# Editing a nanobody against a Brevundimonas NTF2 family protein

The target is a nuclear transport factor 2 (NTF2) family protein from Brevundimonas.

Target sequence: AQFCAYATPYFSQGKGWTYRPHDRVTTLAPGDCRCIVWFDELLDNDAYGLVRGSGVVRLTEAGWKIEQYVLSLPVPNDKAKAVVALIAAEPAD

Starting nanobody, numbered sequentially along the chain: QVQLVESGGGLVQAGGSLRLSCAASGYTGDLFIMGWFRQAPGKEREGVAAMFWSDDNELYADSVKGRFTISRDKGKNTVYLQMDSLKPEDTATYYCAALFFDYGEPGEQHWGQGTQVTVSS

Structure prediction before any mutation:
Amino acid sequence: AQFCAYATPYFSQGKGWTYRPHDRVTTLAPGDCRCIVWFDELLDNDAYGLVRGSGVVRLTEAGWKIEQYVLSLPVPNDKAKAVVALIAAEPAD
Amino acid sequence: QVQLVESGGGLVQAGGSLRLSCAASGYTGDLFIMGWFRQAPGKEREGVAAMFWSDDNELYADSVKGRFTISRDKGKNTVYLQMDSLKPEDTATYYCAALFFDYGEPGEQHWGQGTQVTVSS
Repeated sequence: AQFCAYATPYFSQGKGWTYRPHDRVTTLAPGDCRCIVWFDELLDNDAYGLVRGSGVVRLTEAGWKIEQYVLSLPVPNDKAKAVVALIAAEPAD
Repeated sequence: QVQLVESGGGLVQAGGSLRLSCAASGYTGDLFIMGWFRQAPGKEREGVAAMFWSDDNELYADSVKGRFTISRDKGKNTVYLQMDSLKPEDTATYYCAALFFDYGEPGEQHWGQGTQVTVSS
């Protein structure tokens, strides 16, 4: 949460940071309008390693709009307590 | 800066064919969907065909299914629209469109300048 928020503002101001998506799965919402797509993907980043993104895109006649995107660093279950302890031990600065 | 460069429009008789292309350059994000919209005089803009960039999923407006085929060349970041069995009602300005994710901020949709397709009866 804080880790992702810190990184996100930093990289929105510059270039050179790269996420390389793979294994994206897109799903067109059922129904006749064909106007909502949700997706899930994995991404590689040189600094963070494996990253996961998911979101929703609306397809309209005015264009295509991102309605939601969530980017996170997945933690395997058997490592979660260690990560929590690491986060709790780090100083605020 | 993202640039979408369209080509392939023109004048054709009904029943004829045209092939549109659109190349994307100048982007730093990840391409999500690319495709075509059109607008005829006095009408609202409408989606024509689109292709998701990470897989082979294709979308078509009902009015063009079976006559138009979208395709892509990932190596050139280019989308193509093969338009067969053209009808006068296909007359419109055709706009290339692309949506990119920039993972540091919300992505933006971009439009080409448009290319005219005119189908005479």

All structures and outcomes here are computed predictions, plausible but untested by experiment.

## Trial 1: I33E

I33E seemed to diminish predicted affinity sharply. In the parent, I33 of CDR1 lay against the target's W64. With glutamate there, the nanobody had no reliable binding position, perhaps because this design could not accommodate a charge beside the indole ring. The edit was dropped.

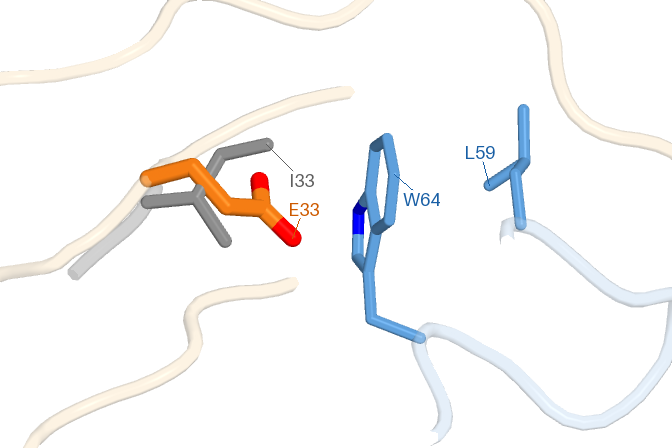
I33E near target L59 and W64, with the old side chain gray, the new one orange and target residues blue. Only one of the repeated predictions is pictured each time, with dashes for its possible hydrogen bonds; the discussion ignores those that don't recur across predictions.

## Trial 2: S54D

Predicted affinity following S54D turned out about the same. S54 in CDR2 had rested against target R24, and aspartate formed a salt bridge with it. Elsewhere, however, the binder lost N57's hydrogen bond to target T26 and D62's salt bridge to target R34, possibly cancelling the benefit. The parent was retained.

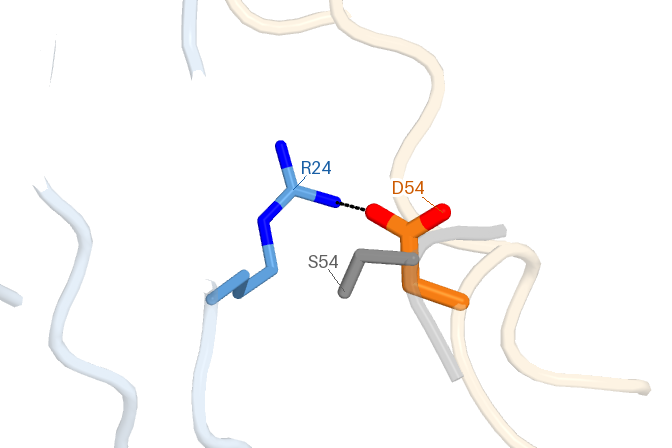
S54D beside target R24.

## Trial 3: G35S+W53S

For G35S+W53S, the predicted outcome was a gain of affinity. Position 35 in CDR1 only grazed target W64 before and after, and neither residue at CDR2 position 53 held a steady contact. The effect may have been indirect: binder F37 and F52 gained packing on target L59 and W64 respectively, though other packing was lost. Neither edit could be credited alone, and the pair became the parent.

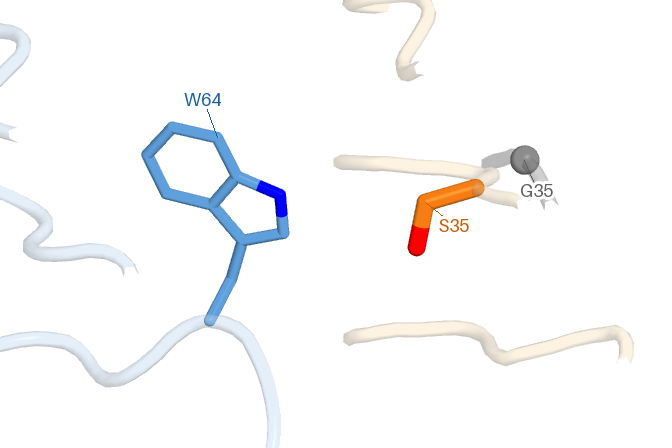
G35S near target W64.

## Trial 4: I33E+Q109N

I33E+Q109N seemed to enhance predicted affinity. In CDR3, the shorter N109 gave up glutamine's contact with target G63, kept its hydrogen bond to the W64 backbone, and added packing and a hydrogen bond with target K65. E33 lay against W64 as isoleucine had, its methylene groups presumably offering some nonpolar surface.

The edit that had disrupted binding in trial 1's model was thus tolerated alongside S35, S53 and N109, although it was not shown to help. Both edits were carried forward.

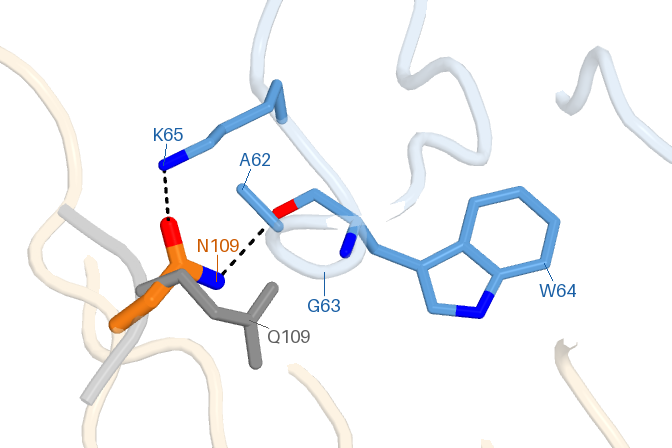
Q109N with target A62, G63, W64 and K65.

## Trial 5: F52L

Predicted affinity following F52L turned out far lower. F52 in CDR2 had spanned target T26, V37, V57 and W64, a largely nonpolar patch on the strands. Leucine left the complex without a dependable arrangement, suggesting that hydrophobicity could not replace the broad, flat ring. The parent kept F52.

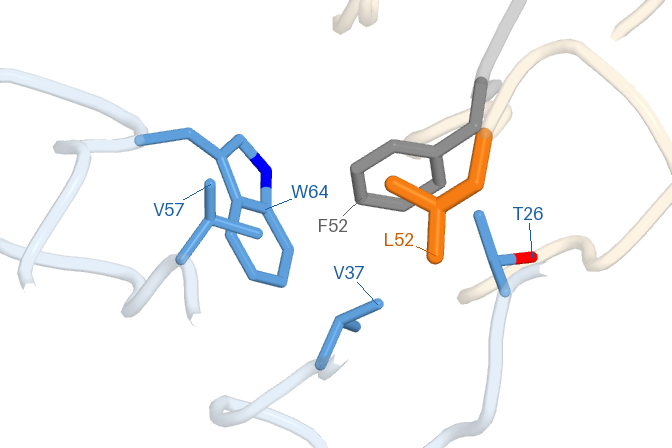
F52L among target T26, V37, V57 and W64.

## Trial 6: D30T+F52Y

For D30T+F52Y, the predicted outcome was a large loss of affinity. Binder D30 in CDR1 had touched target P21, but the variant could not be placed with confidence. Tyrosine's hydroxyl may have been poorly accommodated in the patch that F52 occupied, though threonine could also have contributed. Both edits were discarded.

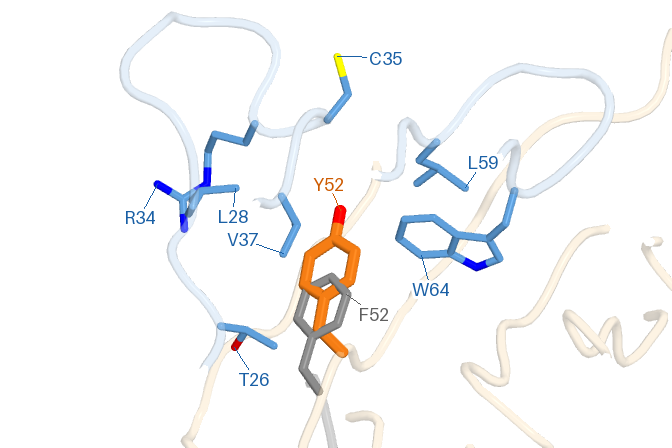
F52Y with surrounding target residues, including T26, V37 and W64.

## Trial 7: F52W

F52W seemed to diminish predicted affinity. Tryptophan still reached target T26, V37 and W64, but both it and binder F32 lost touch with target V57. A larger ring apparently preserved the binding arrangement while fitting less well. Phenylalanine stayed.

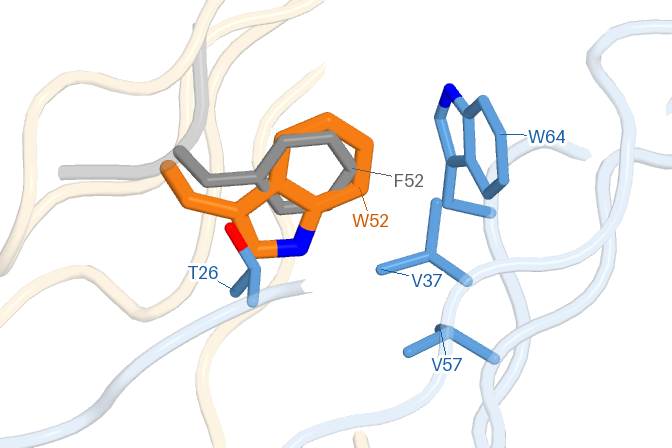
F52W among target T26, V37, V57 and W64.

## Trial 8: F32E+S35Y

Predicted affinity following F32E+S35Y turned out far lower. F32 in CDR1 had packed against target R24, F39 and V57, while S35 only brushed W64. No credible binding position remained. Glutamate probably suited the nonpolar F39 and V57 poorly, and tyrosine may have crowded a small site. Neither edit was kept.

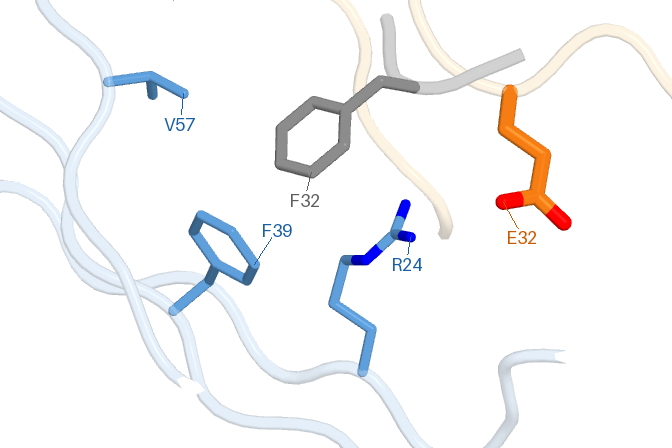
F32E near target R24, F39 and V57, with the variant overlaid on the parent's pose.

## Trial 9: F32D+D55Q

For F32D+D55Q, the predicted outcome was a large loss of affinity, with no trustworthy placement. Besides removing the F32 ring, the pair replaced D55 in CDR2, which had hydrogen-bonded to both the backbone and side chain of target T26. Glutamine, longer and neutral, may not have reproduced that geometry, but either edit could have been responsible. The parent stood.

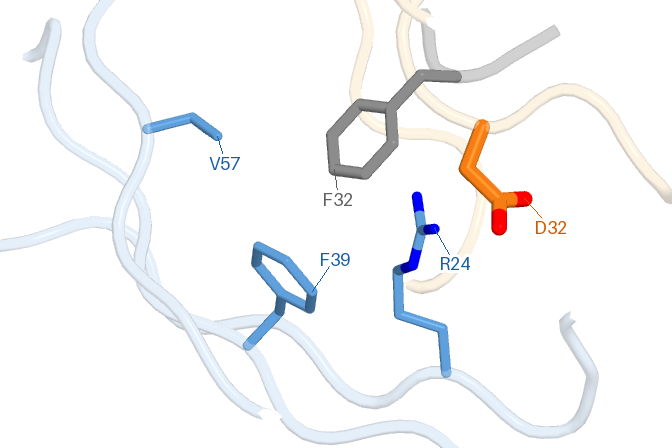
F32D near target R24, F39 and V57.

## Trial 10: S54G

S54G seemed to enhance predicted affinity. Serine had packed against target R24 and hydrogen-bonded to its backbone, whereas glycine scarcely touched it. Instead, the backbone of binder S53 gained a hydrogen bond to R24. Glycine's flexibility may have let CDR2 settle more comfortably against this target loop. This variant became the parent.

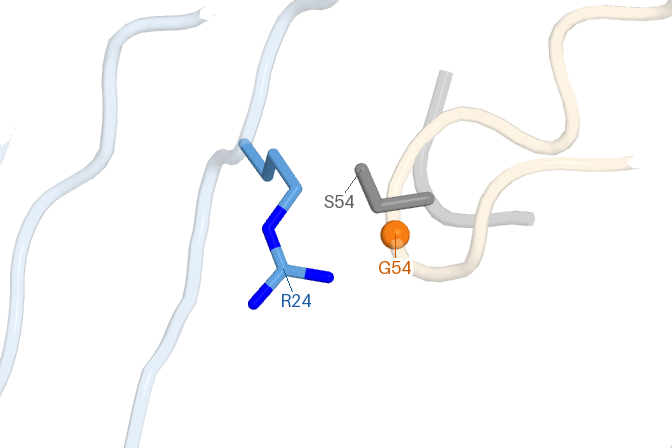
S54G beside target R24.

## Trial 11: S53G+L59G

Predicted affinity following S53G+L59G turned out lower. Position 53 kept its bond to target R24, which needed only backbone atoms. Binder L59 in CDR2, however, had packed against target L28, R34 and W64, and glycine retained only a glancing contact with L28. That lost packing was the likelier cause, although the edits were not separated. Both were dropped.

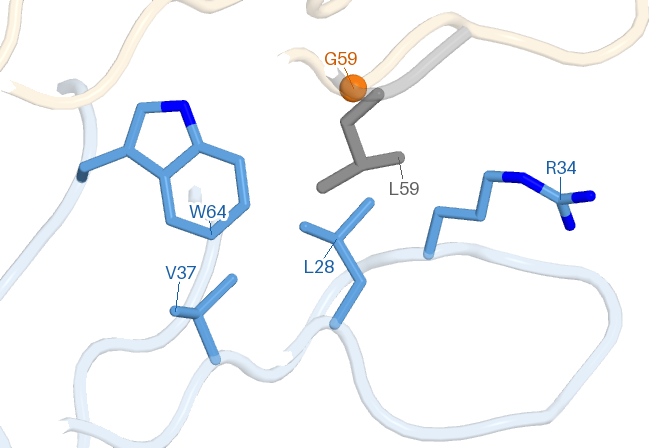
Binder L59G near target L28, R34, V37 and W64.

## Trial 12: D30N+N57Y

For D30N+N57Y, the predicted outcome was a gain of affinity. N30 gave up aspartate's salt bridge with target R24 and only skimmed Y19 and P21. In CDR2, Y57 exchanged asparagine's hydrogen bonds to target T26 for packing against it. Burying more surface under the ring might have helped, but the contacts did not clearly explain the gain. Both edits entered the parent.

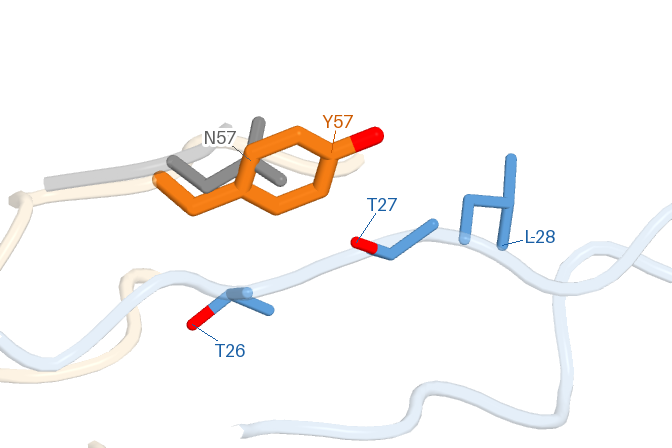
N57Y beside target T26, T27 and L28.

## Trial 13: E33D+F52S

E33D+F52S seemed to diminish predicted affinity greatly, leaving no reliable binding position. Binder E33 and F52 had both lain against target W64, with F52 also covering T26 and V37. Shortening both side chains probably left this surface poorly covered, consistent with the earlier sensitivity at position 52. The parent was unchanged.

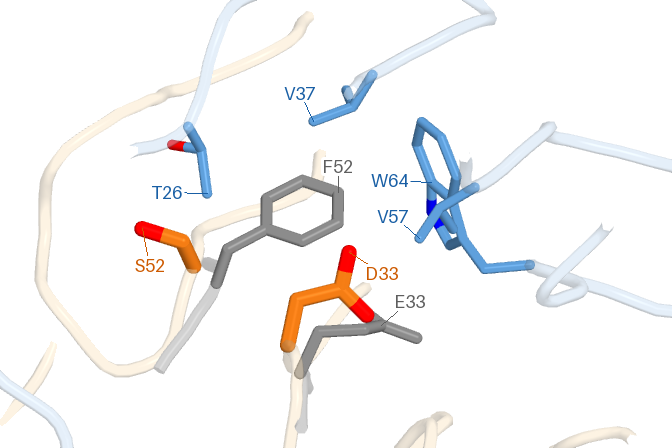
F52S and E33D near target T26, V37, V57 and W64.

## Trial 14: D55S+F101Y

Predicted affinity following D55S+F101Y turned out far lower. S55 kept a hydrogen bond to target T26 but lost aspartate's bond to that residue's backbone and its packing along R24, V25 and T26. In CDR3, Y101 touched target I66 and Y69 just as phenylalanine had. The contacts pointed toward D55S, though a cost from the added hydroxyl could not be excluded. Neither edit was retained.

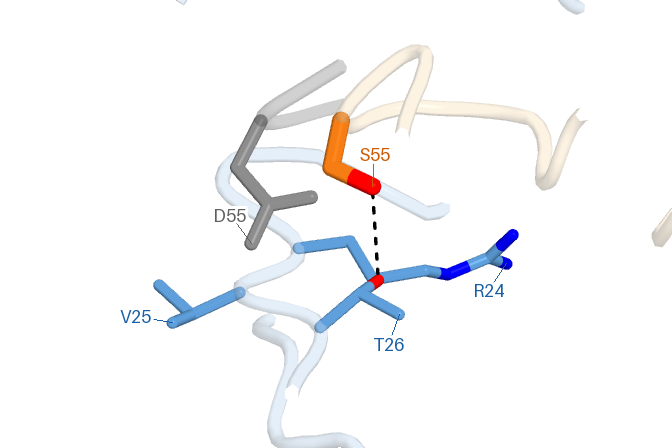
D55S alongside target R24, V25 and T26.

## Trial 15: F32G

For F32G, the predicted outcome was a large loss of affinity. Removing the ring that had lain against target R24, F39 and V57 left the binding arrangement uncertain. This edit came alone and added no charge, suggesting that loss of the ring could also have explained trials 8 and 9. The parent kept F32.

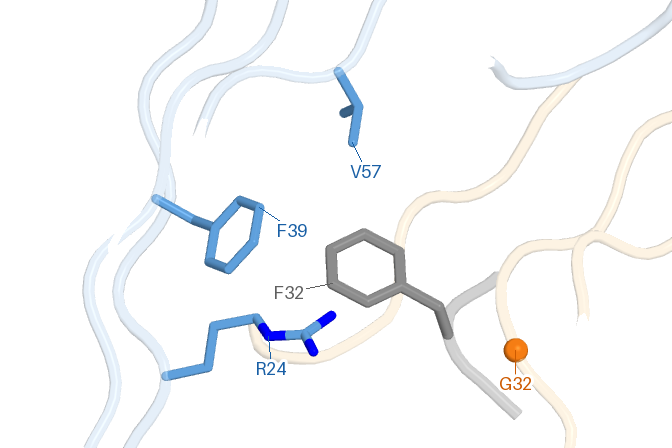
F32G near target R24, F39 and V57.

## Trial 16: Y57F+Y103F

Y57F+Y103F seemed to leave predicted affinity roughly intact. F57 kept the contact with target T26 and added L28. In CDR3, F103 lost tyrosine's hydrogen bonds to target R24 and E41 and its packing on P21, E41 and L43, but stayed against Y19 and Y69 and reached A7 and L71. New nonpolar contacts may have offset the losses. The parent was retained.

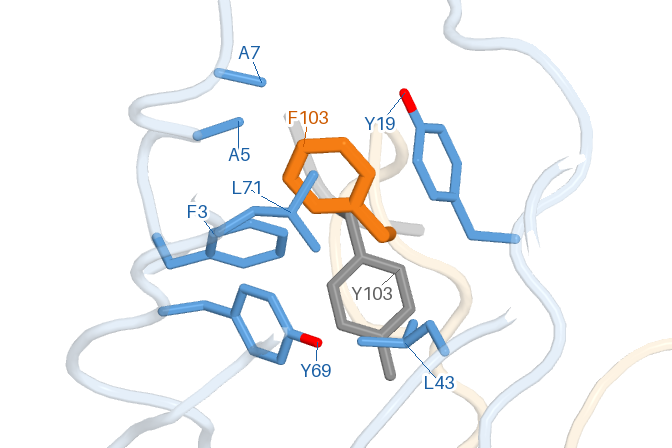
Y103F among target residues including A7, Y19, L43, Y69 and L71.

## What the predictions favor

The best design came from trial 12 and carried D30N+I33E+G35S+W53S+S54G+N57Y+Q109N. It had a confidently modelled interface and far higher predicted affinity than the start.

Final sequence: QVQLVESGGGLVQAGGSLRLSCAASGYTGNLFEMSWFRQAPGKEREGVAAMFSGDDYELYADSVKGRFTISRDKGKNTVYLQMDSLKPEDTATYYCAALFFDYGEPGENHWGQGTQVTVSS

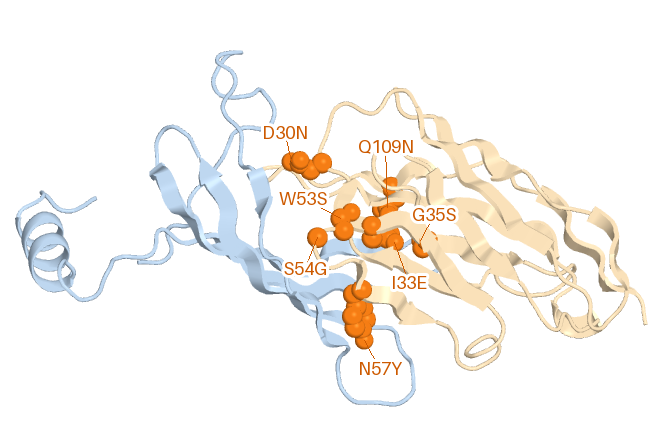
The final complex, with the target pale blue, the binder pale orange and side chains that differ from the start shown as orange spheres.

The predictions favor phenylalanine at binder positions 32 and 52, covering target F39 and V57, and V37 and W64, respectively. Every variant replacing either fared worse, even with another aromatic at 52. With less certainty, since the evidence came from paired edits, they favor leucine at 59 against target L28 and W64, aspartate at 55 bonding to T26, and asparagine at 109 bonding to W64 and K65. Rings at 57 and 103 appear acceptable with or without a hydroxyl.

Beside target R24, the predictions favor glycine at binder 54 and a backbone hydrogen bond from 53, while an added salt bridge brought no net gain. They disfavor stripping away nonpolar packing, and they caution against assuming that glutamate at 33 will be tolerated without its accompanying edits.